# Mutating an antibody Fv against XisI

The target was the bacterial protein XisI: MDKITEYKTIVSALVTEIAEMTPADEQAETQLIIDNERGHYLLFSVGWQQNRREYLPFVHIDIQPNGRVYIQHDGTDLKIALLLVEKGIPKQDIVLAFQAPHRRHLIGEFAVA

The starting design was an antibody Fv: VH: QVQLQESGPGLVKPSETLSLTCTVSGFSVSRYAYHWVRQAPGKGLEWLGVILRNGSTYYNTPFTSRLTISVDTSKNQFSLKLSSVTAADTAVYYCARQDDFIIDHWGQGTLVTVSS VL: EIVLTQSPDFQSVTPKEKVTITCRASQSEISYLHWYQQKPDQSPKLLIKHTSELESGIPSRFSGSGSGTDFTLTINSLEAEDAATYYCQQRKLAVLTFGQGTKLEIK

Predicted complex (target, then binder):
């Protein structure tokens, strides 16, 4: 199994588990969106909270052709980057893309691009 | 109004199975994840396990061989079974609801005593 | 596997004093930390979520702070009703961990 395929399996399993921790109701739902071909993994909260539109991506992870995993957004109570490391993705293959590029060097062991 | 209520026998004999039910009201039991937490007399909170919306279960390591958590959607309930109990299993047992990533509601707790 | 160690286990306190309770995590790479209050013969009640956010209805004398492995709960001017046991809690995916508790008694 090549590196990218392994990372897709890990990320897909993680976002699926996260989705099952969130509530399901008729007012708002968690939508799990997986594009394994292009390496996009998203969780959205979609619906209506009374009169307020709820339309919010709260997890967004991309796996780029360069073999790196980009965390575009982590709106969870979890530290997704560290969960990915525990599941076998080395820190040097993870980019904290929610940080501005010039700030990524301050984070240490994670990849900068 | 959201409520969780534990029910079951208050006394269980050693080596038998402790069986508790949490009845939920104000919402469908299928909408959330649920935890069981216990507290031995004079001791701290001990997390036992969780059942997720898809039926997947995760148990605290000391309990993996003895603990079963399940959901009955037709009765709007979820349940705990703990087999082969000893006096060390005497505790107040709480059911709890998880909303997103945090417990937002607790039952009032029920004391289960393991004694001959 | 996360271990949460609270300090102190027990403290006798005087009303109006500032009280600080600490919680140390065995790993610096875990999620937000939450605090629960449990009064005698009652269920736990969420007090502080996400390390520092007061739950609705909680008096402003309570505050939380911390990062990495070190977290604190502070009661700036203790009231008699604050005599309770306080637990910190964190999670790793579906698995929860509670600290062993800190019991506060009024002198």
């Amino acid at each position: 199994m090549d590196k990218i395929t392994e990372y897709k399996t890990i990320v897909s399993a993680l976002v699926t588990e996260i989705a099952e921790m969130t509530p399901a109701d008729e007012q708002a739902e968690t939508q799990l969106i997986i594009d394994n071909e292009r390496g996009h993994y998203l969780l959205f909260s979609v619906g209506w909270q009374q009169n307020r539109r709820e339309y919010l991506p709260f997890v967004h992870i991309d796996i780029q052709p360069n073999g790196r995993v980009y965390i575009q957004h982590d709106g969870t109570d979890l530290k997704i980057a560290l969960l990915l490391v525990e599941k076998g993705i080395p820190k040097q293959d993870i980019v904290l893309a929610f940080q501005a590029p010039h700030r990524r060097h301050l984070i240490g062991e994670f990849a900068v691009a | 109004q959201v409520q969780l209520q534990e029910s079951g026998p208050g006394l269980v004999k050693p080596s038998e199975t402790l069986s508790l039910t949490c009845t939920v009201s104000g919402f469908s039991v299928s909408r959330y994840a649920y935890h069981w937490v216990r507290q031995a007399p004079g001791k701290g909170l001990e997390w036992l396990g969780v059942i997720l919306r898809n039926g997947s279960t995760y148990y605290n390591t000391p309990f993996t061989s003895r603990l079963t958590i399940s959901v009955d959607t037709s009765k709007n309930q979820f349940s705990l079974k703990l087999s082969s109990v000893t006096a060390a299993d005497t505790a107040v047992y709480y059911c709890a609801r998880q909303d997103d990533f945090i417990i937002d509601h607790w039952g009032q707790g029920t004391l289960v005593t393991v004694s001959s | 596997e996360i271990v949460l160690t609270q300090s102190p286990d027990f403290q006798s306190v005087t009303p109006k004093e500032k009280v600080t309770i600490t919680c140390r995590a065995s790993q610096s790479e875990i999620s937000y930390l939450h605090w629960y209050q449990q009064k005698p013969d009652q269920s736990p009640k969420l007090l502080i979520k996400h390390t520092s956010e007061l739950e609705s209805g909680i008096p402003s004398r309570f505050s939380g702070s911390g990062s990495g492995t070190d977290f604190t709960l502070t009661i700036n001017s203790l009231e008699a009703e604050d005599a309770a046991t306080y637990y910190c809690q964190q999670r790793k995916l579906a698995v929860l961990t509670f600290g062993q508790g800190t019991k506060l008694e009024i002198k």

All structures and binding effects here were computed, and none has been tested experimentally. Residues are numbered sequentially along each chain.

The heavy chain lay along target residues E17 to D25, where a helix runs into a loop, and heavy-chain F101 reached between target I18, M21 and L78. The light chain covered the target's D77–K79 loop and the following helix, with light-chain L93 against target L14, E17, M21 and L83. Each candidate was made from, and compared with, the best design so far, called the reference.

## 1. Heavy-chain D99L + light-chain L93I

This pair was predicted to destabilize the complex severely. Heavy-chain D99 had only grazed target P23, whereas light-chain L93 occupied a largely hydrophobic patch. Isoleucine's earlier branching may fit that patch badly, but the candidate could not be placed reliably, and neither mutation was isolated.

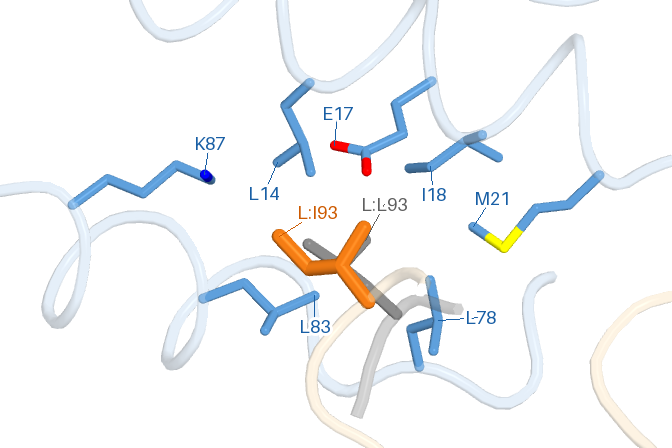
Light-chain L93I, with the old side chain gray, the new one orange and target residues, including L14, M21 and L83, blue. Throughout, dashed lines are the polar contacts of just the one model drawn; the text counts only contacts that most of the models share.

## 2. Heavy-chain Y58H + light-chain Y32S

Computed binding went up, and this candidate became the reference. In CDR-L1, light-chain S32 hydrogen-bonded to target D77, where tyrosine had merely rested. In CDR-H2, heavy-chain H58 lost the tyrosine's hydrogen bond to target E17, while heavy-chain R53 gained a backbone bond to target E20. A small hydroxyl side chain plausibly suits the aspartate, though either mutation could be responsible.

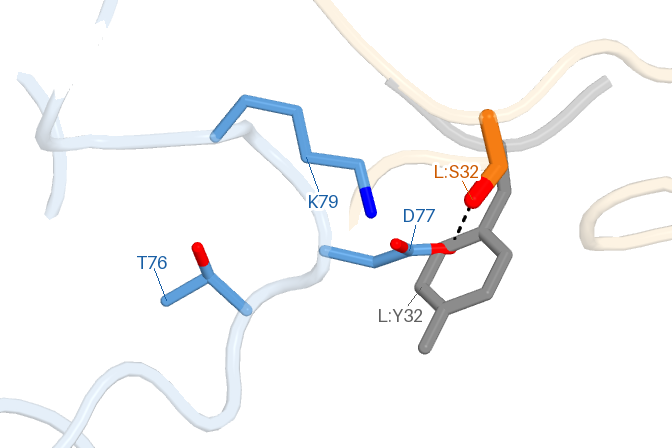
Light-chain Y32S beside target T76, D77 and K79.

## 3. Heavy-chain N54K

Predicted affinity was essentially unchanged, so the reference stood. Like asparagine, the CDR-H2 lysine lay against target E20, forming no salt bridge. Heavy-chain S56 gained a hydrogen bond to that glutamate, perhaps offset by heavy-chain R31 losing its salt bridge to target D25.

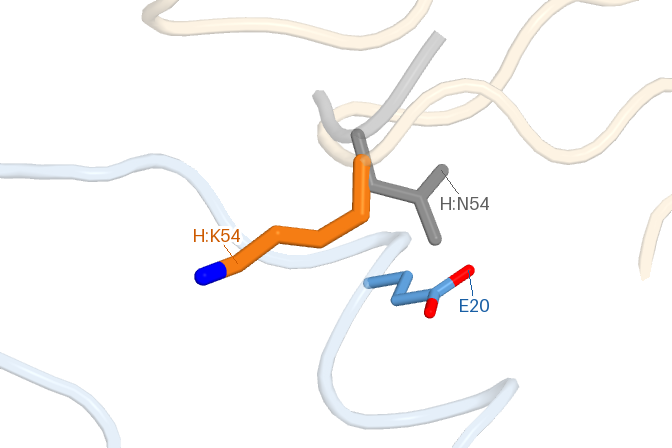
Heavy-chain N54K beside target E20.

## 4. Heavy-chain L52M + N54R

The result was a far poorer predicted binder. Both original residues touched target E20, and the leucine also met target M21. Two longer side chains may crowd this helix end, but no dependable structure emerged to show it.

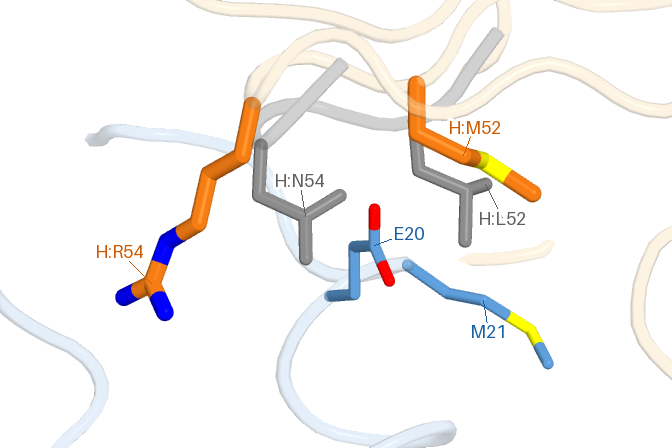
Heavy-chain L52M + N54R near target E20 and M21.

## 5. Light-chain S31L + A94R

These mutations were expected to reduce affinity. Light-chain L31 kept serine's contact with target L78 and added K79, while light-chain R94 formed a salt bridge with target E17, which alanine had hardly reached. The added contacts do not explain the decline.

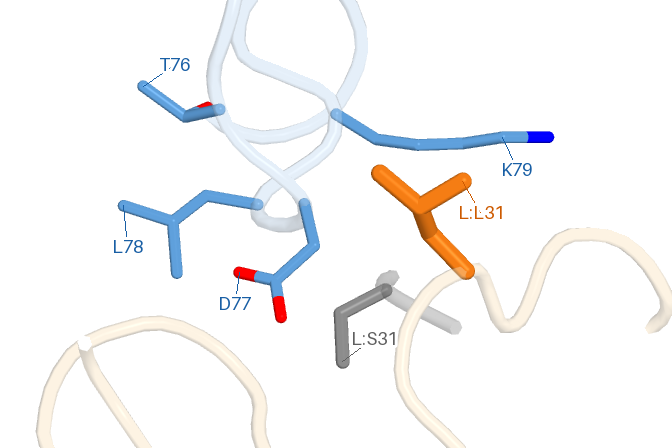
Light-chain S31L along target T76 to K79.

## 6. Heavy-chain D99I + light-chain I30H

Computed binding held level, and neither mutation was kept. Heavy-chain I99 leaned more fully on target P23, while light-chain H30, like isoleucine, only brushed target K79. Tolerance of a hydrophobic residue at heavy-chain 99 hints that light-chain L93I drove candidate 1's loss.

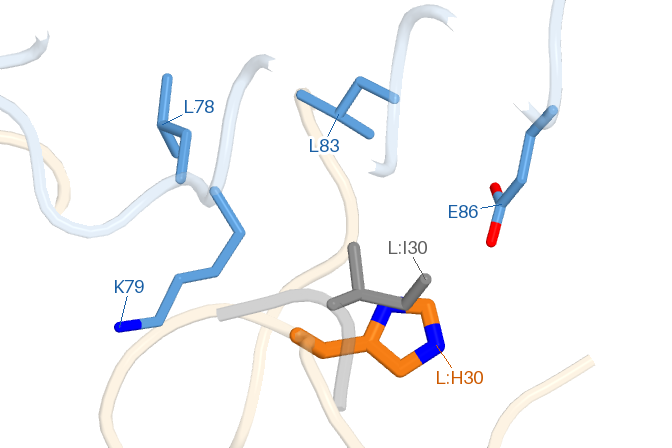
Light-chain I30H near target L78, K79, L83 and E86.

## 7. Light-chain A94S

This mutation was predicted to stabilize the complex and was carried forward. The CDR-L3 alanine had scarcely touched target E17 and M21, but serine hydrogen-bonded to E17. Its hydroxyl probably gave the glutamate a partner at little cost in space. The gain came despite heavy-chain R31 losing its salt bridge to target D25.

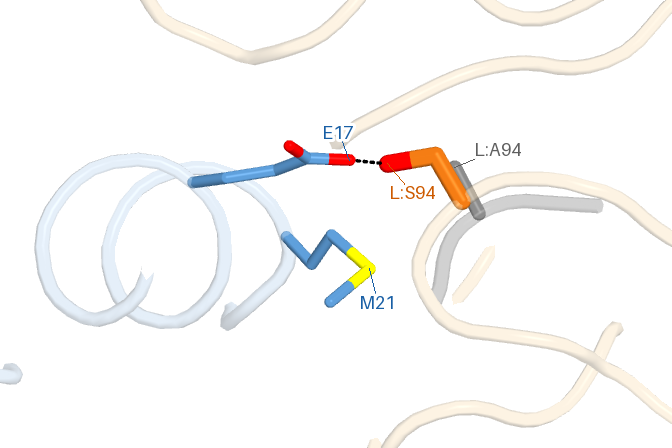
Light-chain A94S beside target E17 and M21.

## 8. Light-chain R91Q + K92R

Computed binding went down. Light-chain R91 had lain against target L78, whereas glutamine only skimmed target M21, and heavy-chain Q98 lost its bond to that methionine's backbone. Light-chain R92 preserved the salt bridge to target E86 and added contact with L83, making the glutamine the likelier, though unproven, cause.

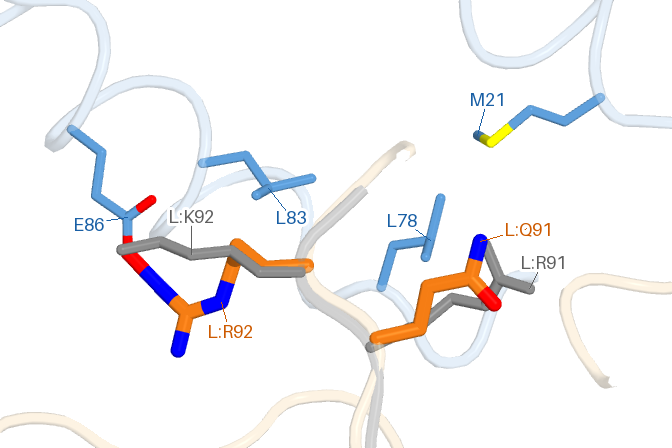
Light-chain R91Q + K92R with target M21, L78, L83 and E86.

## 9. Heavy-chain F101Q + light-chain S31V

Expected affinity fell sharply. The CDR-H3 phenylalanine had touched target I18, M21, T22, T76 and L78; glutamine retained only L78. Light-chain V31 met target L78 and K79 instead of D77. The Fv shifted, and heavy-chain R53 lost its salt bridge to target E20. The ring may have anchored the binder across both target segments, although valine could share the blame.

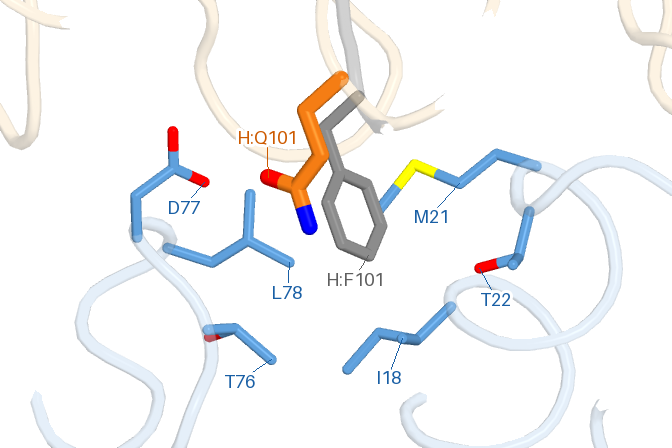
Heavy-chain F101Q among target I18, M21, T22, T76 and L78.

## 10. Heavy-chain R31K + light-chain S94Y

This candidate was a poorer predicted binder. In CDR-H1, lysine lost arginine's salt bridge to target E26 and one hydrogen bond to target A24. Light-chain Y94 gave up serine's bond to target E17, which also lost contact with heavy-chain H58 and light-chain L93. The ring may have been too bulky there.

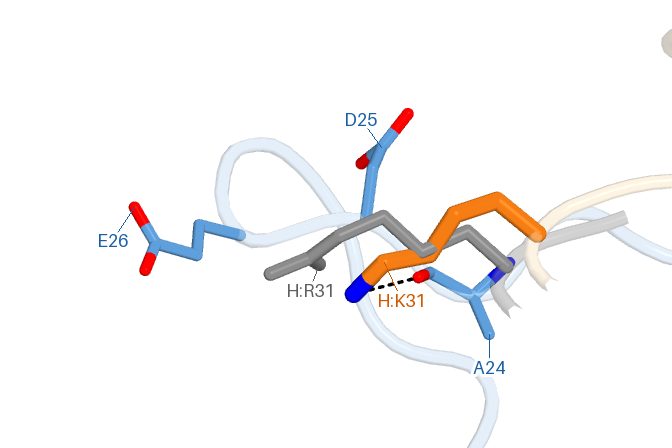
Heavy-chain R31K beside target A24, D25 and E26.

## 11. Light-chain R91Y

Tyrosine was predicted to destabilize the complex greatly, and no trustworthy binding arrangement was found. Arginine's flexible stem may settle against target L78 in a way that a rigid ring cannot.

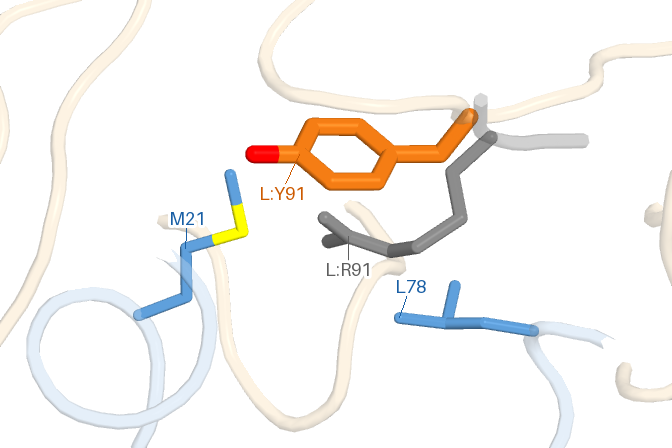
Light-chain R91Y near target M21 and L78.

## 12. Light-chain I30D + R91W

Computed binding dropped steeply. Light-chain I30 had bonded through its backbone to target K79, and light-chain R91 had contacted target L78; the new contacts were unresolved. Alongside candidate 11, this suggests that aromatics fit light-chain 91 poorly, leaving the aspartate's effect unknown.

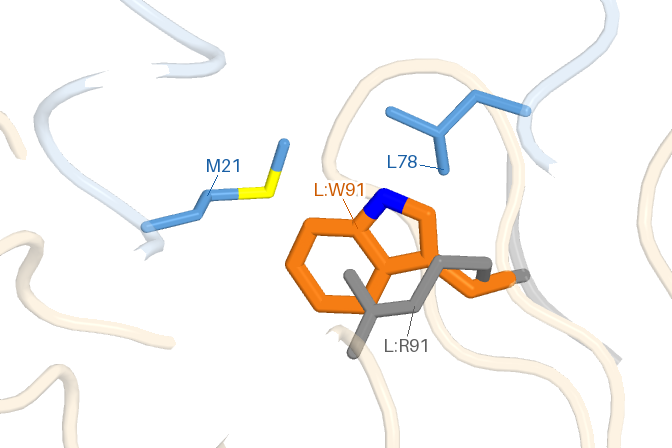
Light-chain R91W, laid onto the reference's pose, near target M21 and L78.

## 13. Light-chain S31D

Aspartate was expected to reduce affinity. Serine had sat against target D77, but its replacement contacted L78 instead, possibly avoiding a like charge. Since leucine and valine here also appeared in poorer candidates, small size may matter too.

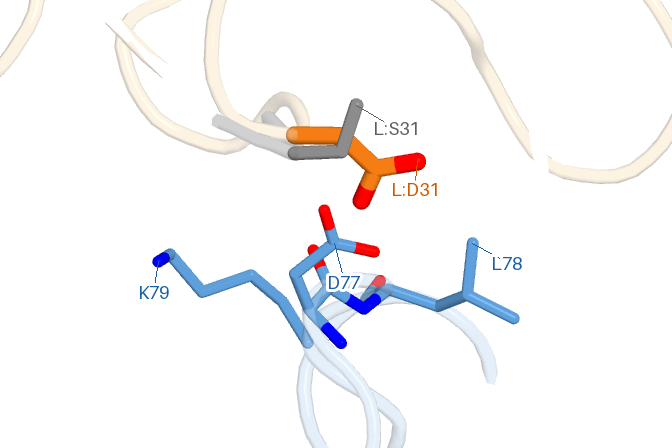
Light-chain S31D beside target D77, L78 and K79.

## 14. Heavy-chain Q98M + light-chain K92R

Together these made a poorer predicted binder. In CDR-H3, methionine touched target M21 but could not donate glutamine's hydrogen bond to its backbone. Light-chain R92 kept the salt bridge to target E86. Candidate 8 shared both the lost bond and this arginine, so either could be at fault.

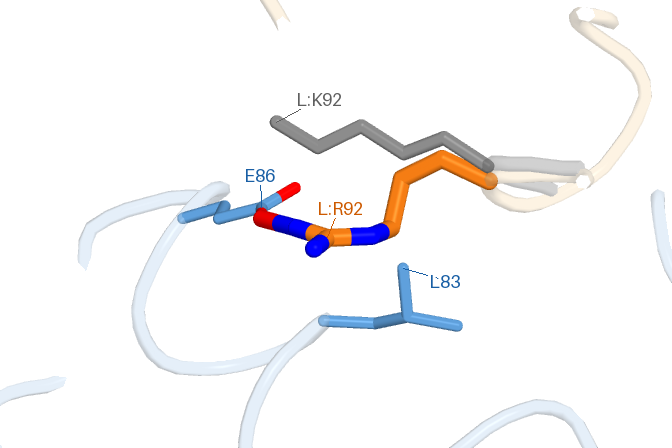
Light-chain K92R beside target L83 and E86.

## 15. Light-chain L93K

Predicted affinity was far lower, and the Fv's placement became uncertain. Leucine had nestled among target L14, M21 and L83, where burying a charge would probably be costly despite nearby E17. Candidate 1 suggests that shape matters as well.

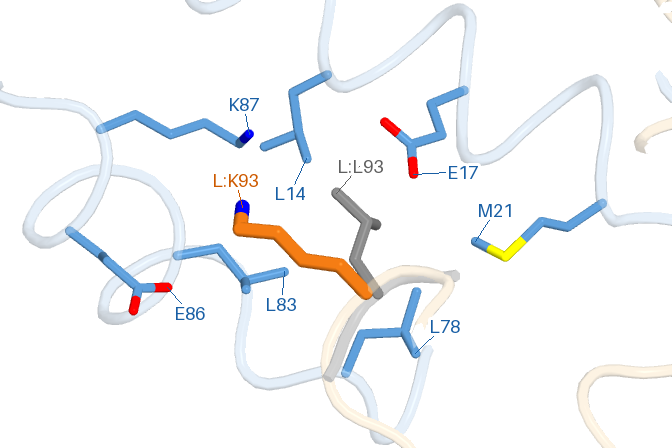
Light-chain L93K, laid onto the reference's pose, near target L14, E17, M21 and L83.

## 16. Heavy-chain R31S + D100Y

This pair was expected to enhance affinity and became the reference. Heavy-chain D100 had only grazed target P23; tyrosine lay against target T22 and P23 and hydrogen-bonded to S45 on a target strand. Heavy-chain S31 kept both hydrogen bonds to target A24 but lost the salt bridge to E26. The tyrosine plausibly drove the gain, though it was never tried alone.

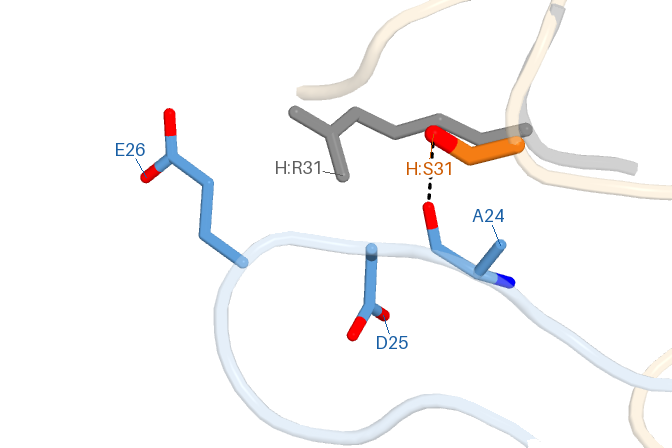
Heavy-chain R31S beside target A24, D25 and E26.

## The final design and what XisI wants

Candidate 16 was the best overall, a far better predicted binder than the start. It carried heavy-chain R31S + Y58H + D100Y and light-chain Y32S + A94S.

Final sequence: VH: QVQLQESGPGLVKPSETLSLTCTVSGFSVSSYAYHWVRQAPGKGLEWLGVILRNGSTHYNTPFTSRLTISVDTSKNQFSLKLSSVTAADTAVYYCARQDYFIIDHWGQGTLVTVSS VL: EIVLTQSPDFQSVTPKEKVTITCRASQSEISSLHWYQQKPDQSPKLLIKHTSELESGIPSRFSGSGSGTDFTLTINSLEAEDAATYYCQQRKLSVLTFGQGTKLEIK

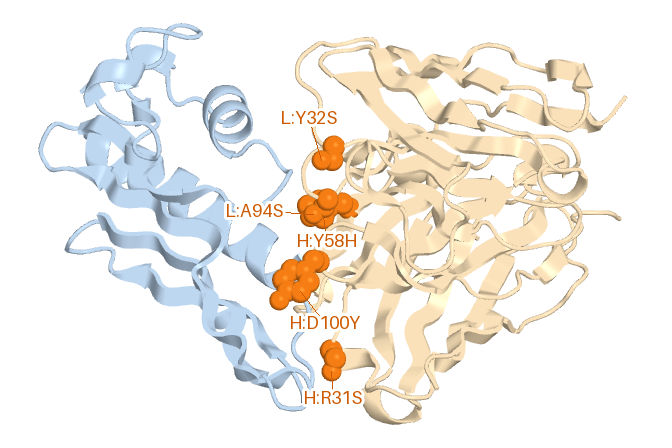
The final complex, with the target pale blue, the binder pale orange and side chains that differ from the start as orange spheres.

The predictions favored a hydrophobic center around target M21 and L78: phenylalanine at heavy-chain 101 and leucine at light-chain 93, flanked by light-chain R91. Around it, they favored serines at light-chain 32 and 94 for target D77 and E17, and tyrosine at heavy-chain 100 over the target's T22–P23 loop. Of those three gains, only light-chain A94S was isolated. The best model also retained salt bridges from heavy-chain R53 to target E20 and from light-chain K92 to target E86.

The predictions disfavored aromatics at light-chain 91, lysine at light-chain 93 and aspartate at light-chain 31. Paired mutations argued more tentatively against bulk at light-chain 94, lengthening heavy-chain 52 and 54 together, and replacing heavy-chain Q98 or F101. Although this target surface is acidic, adding positive charge never improved computed binding; fit and well-placed hydrogen bonds appeared to matter more.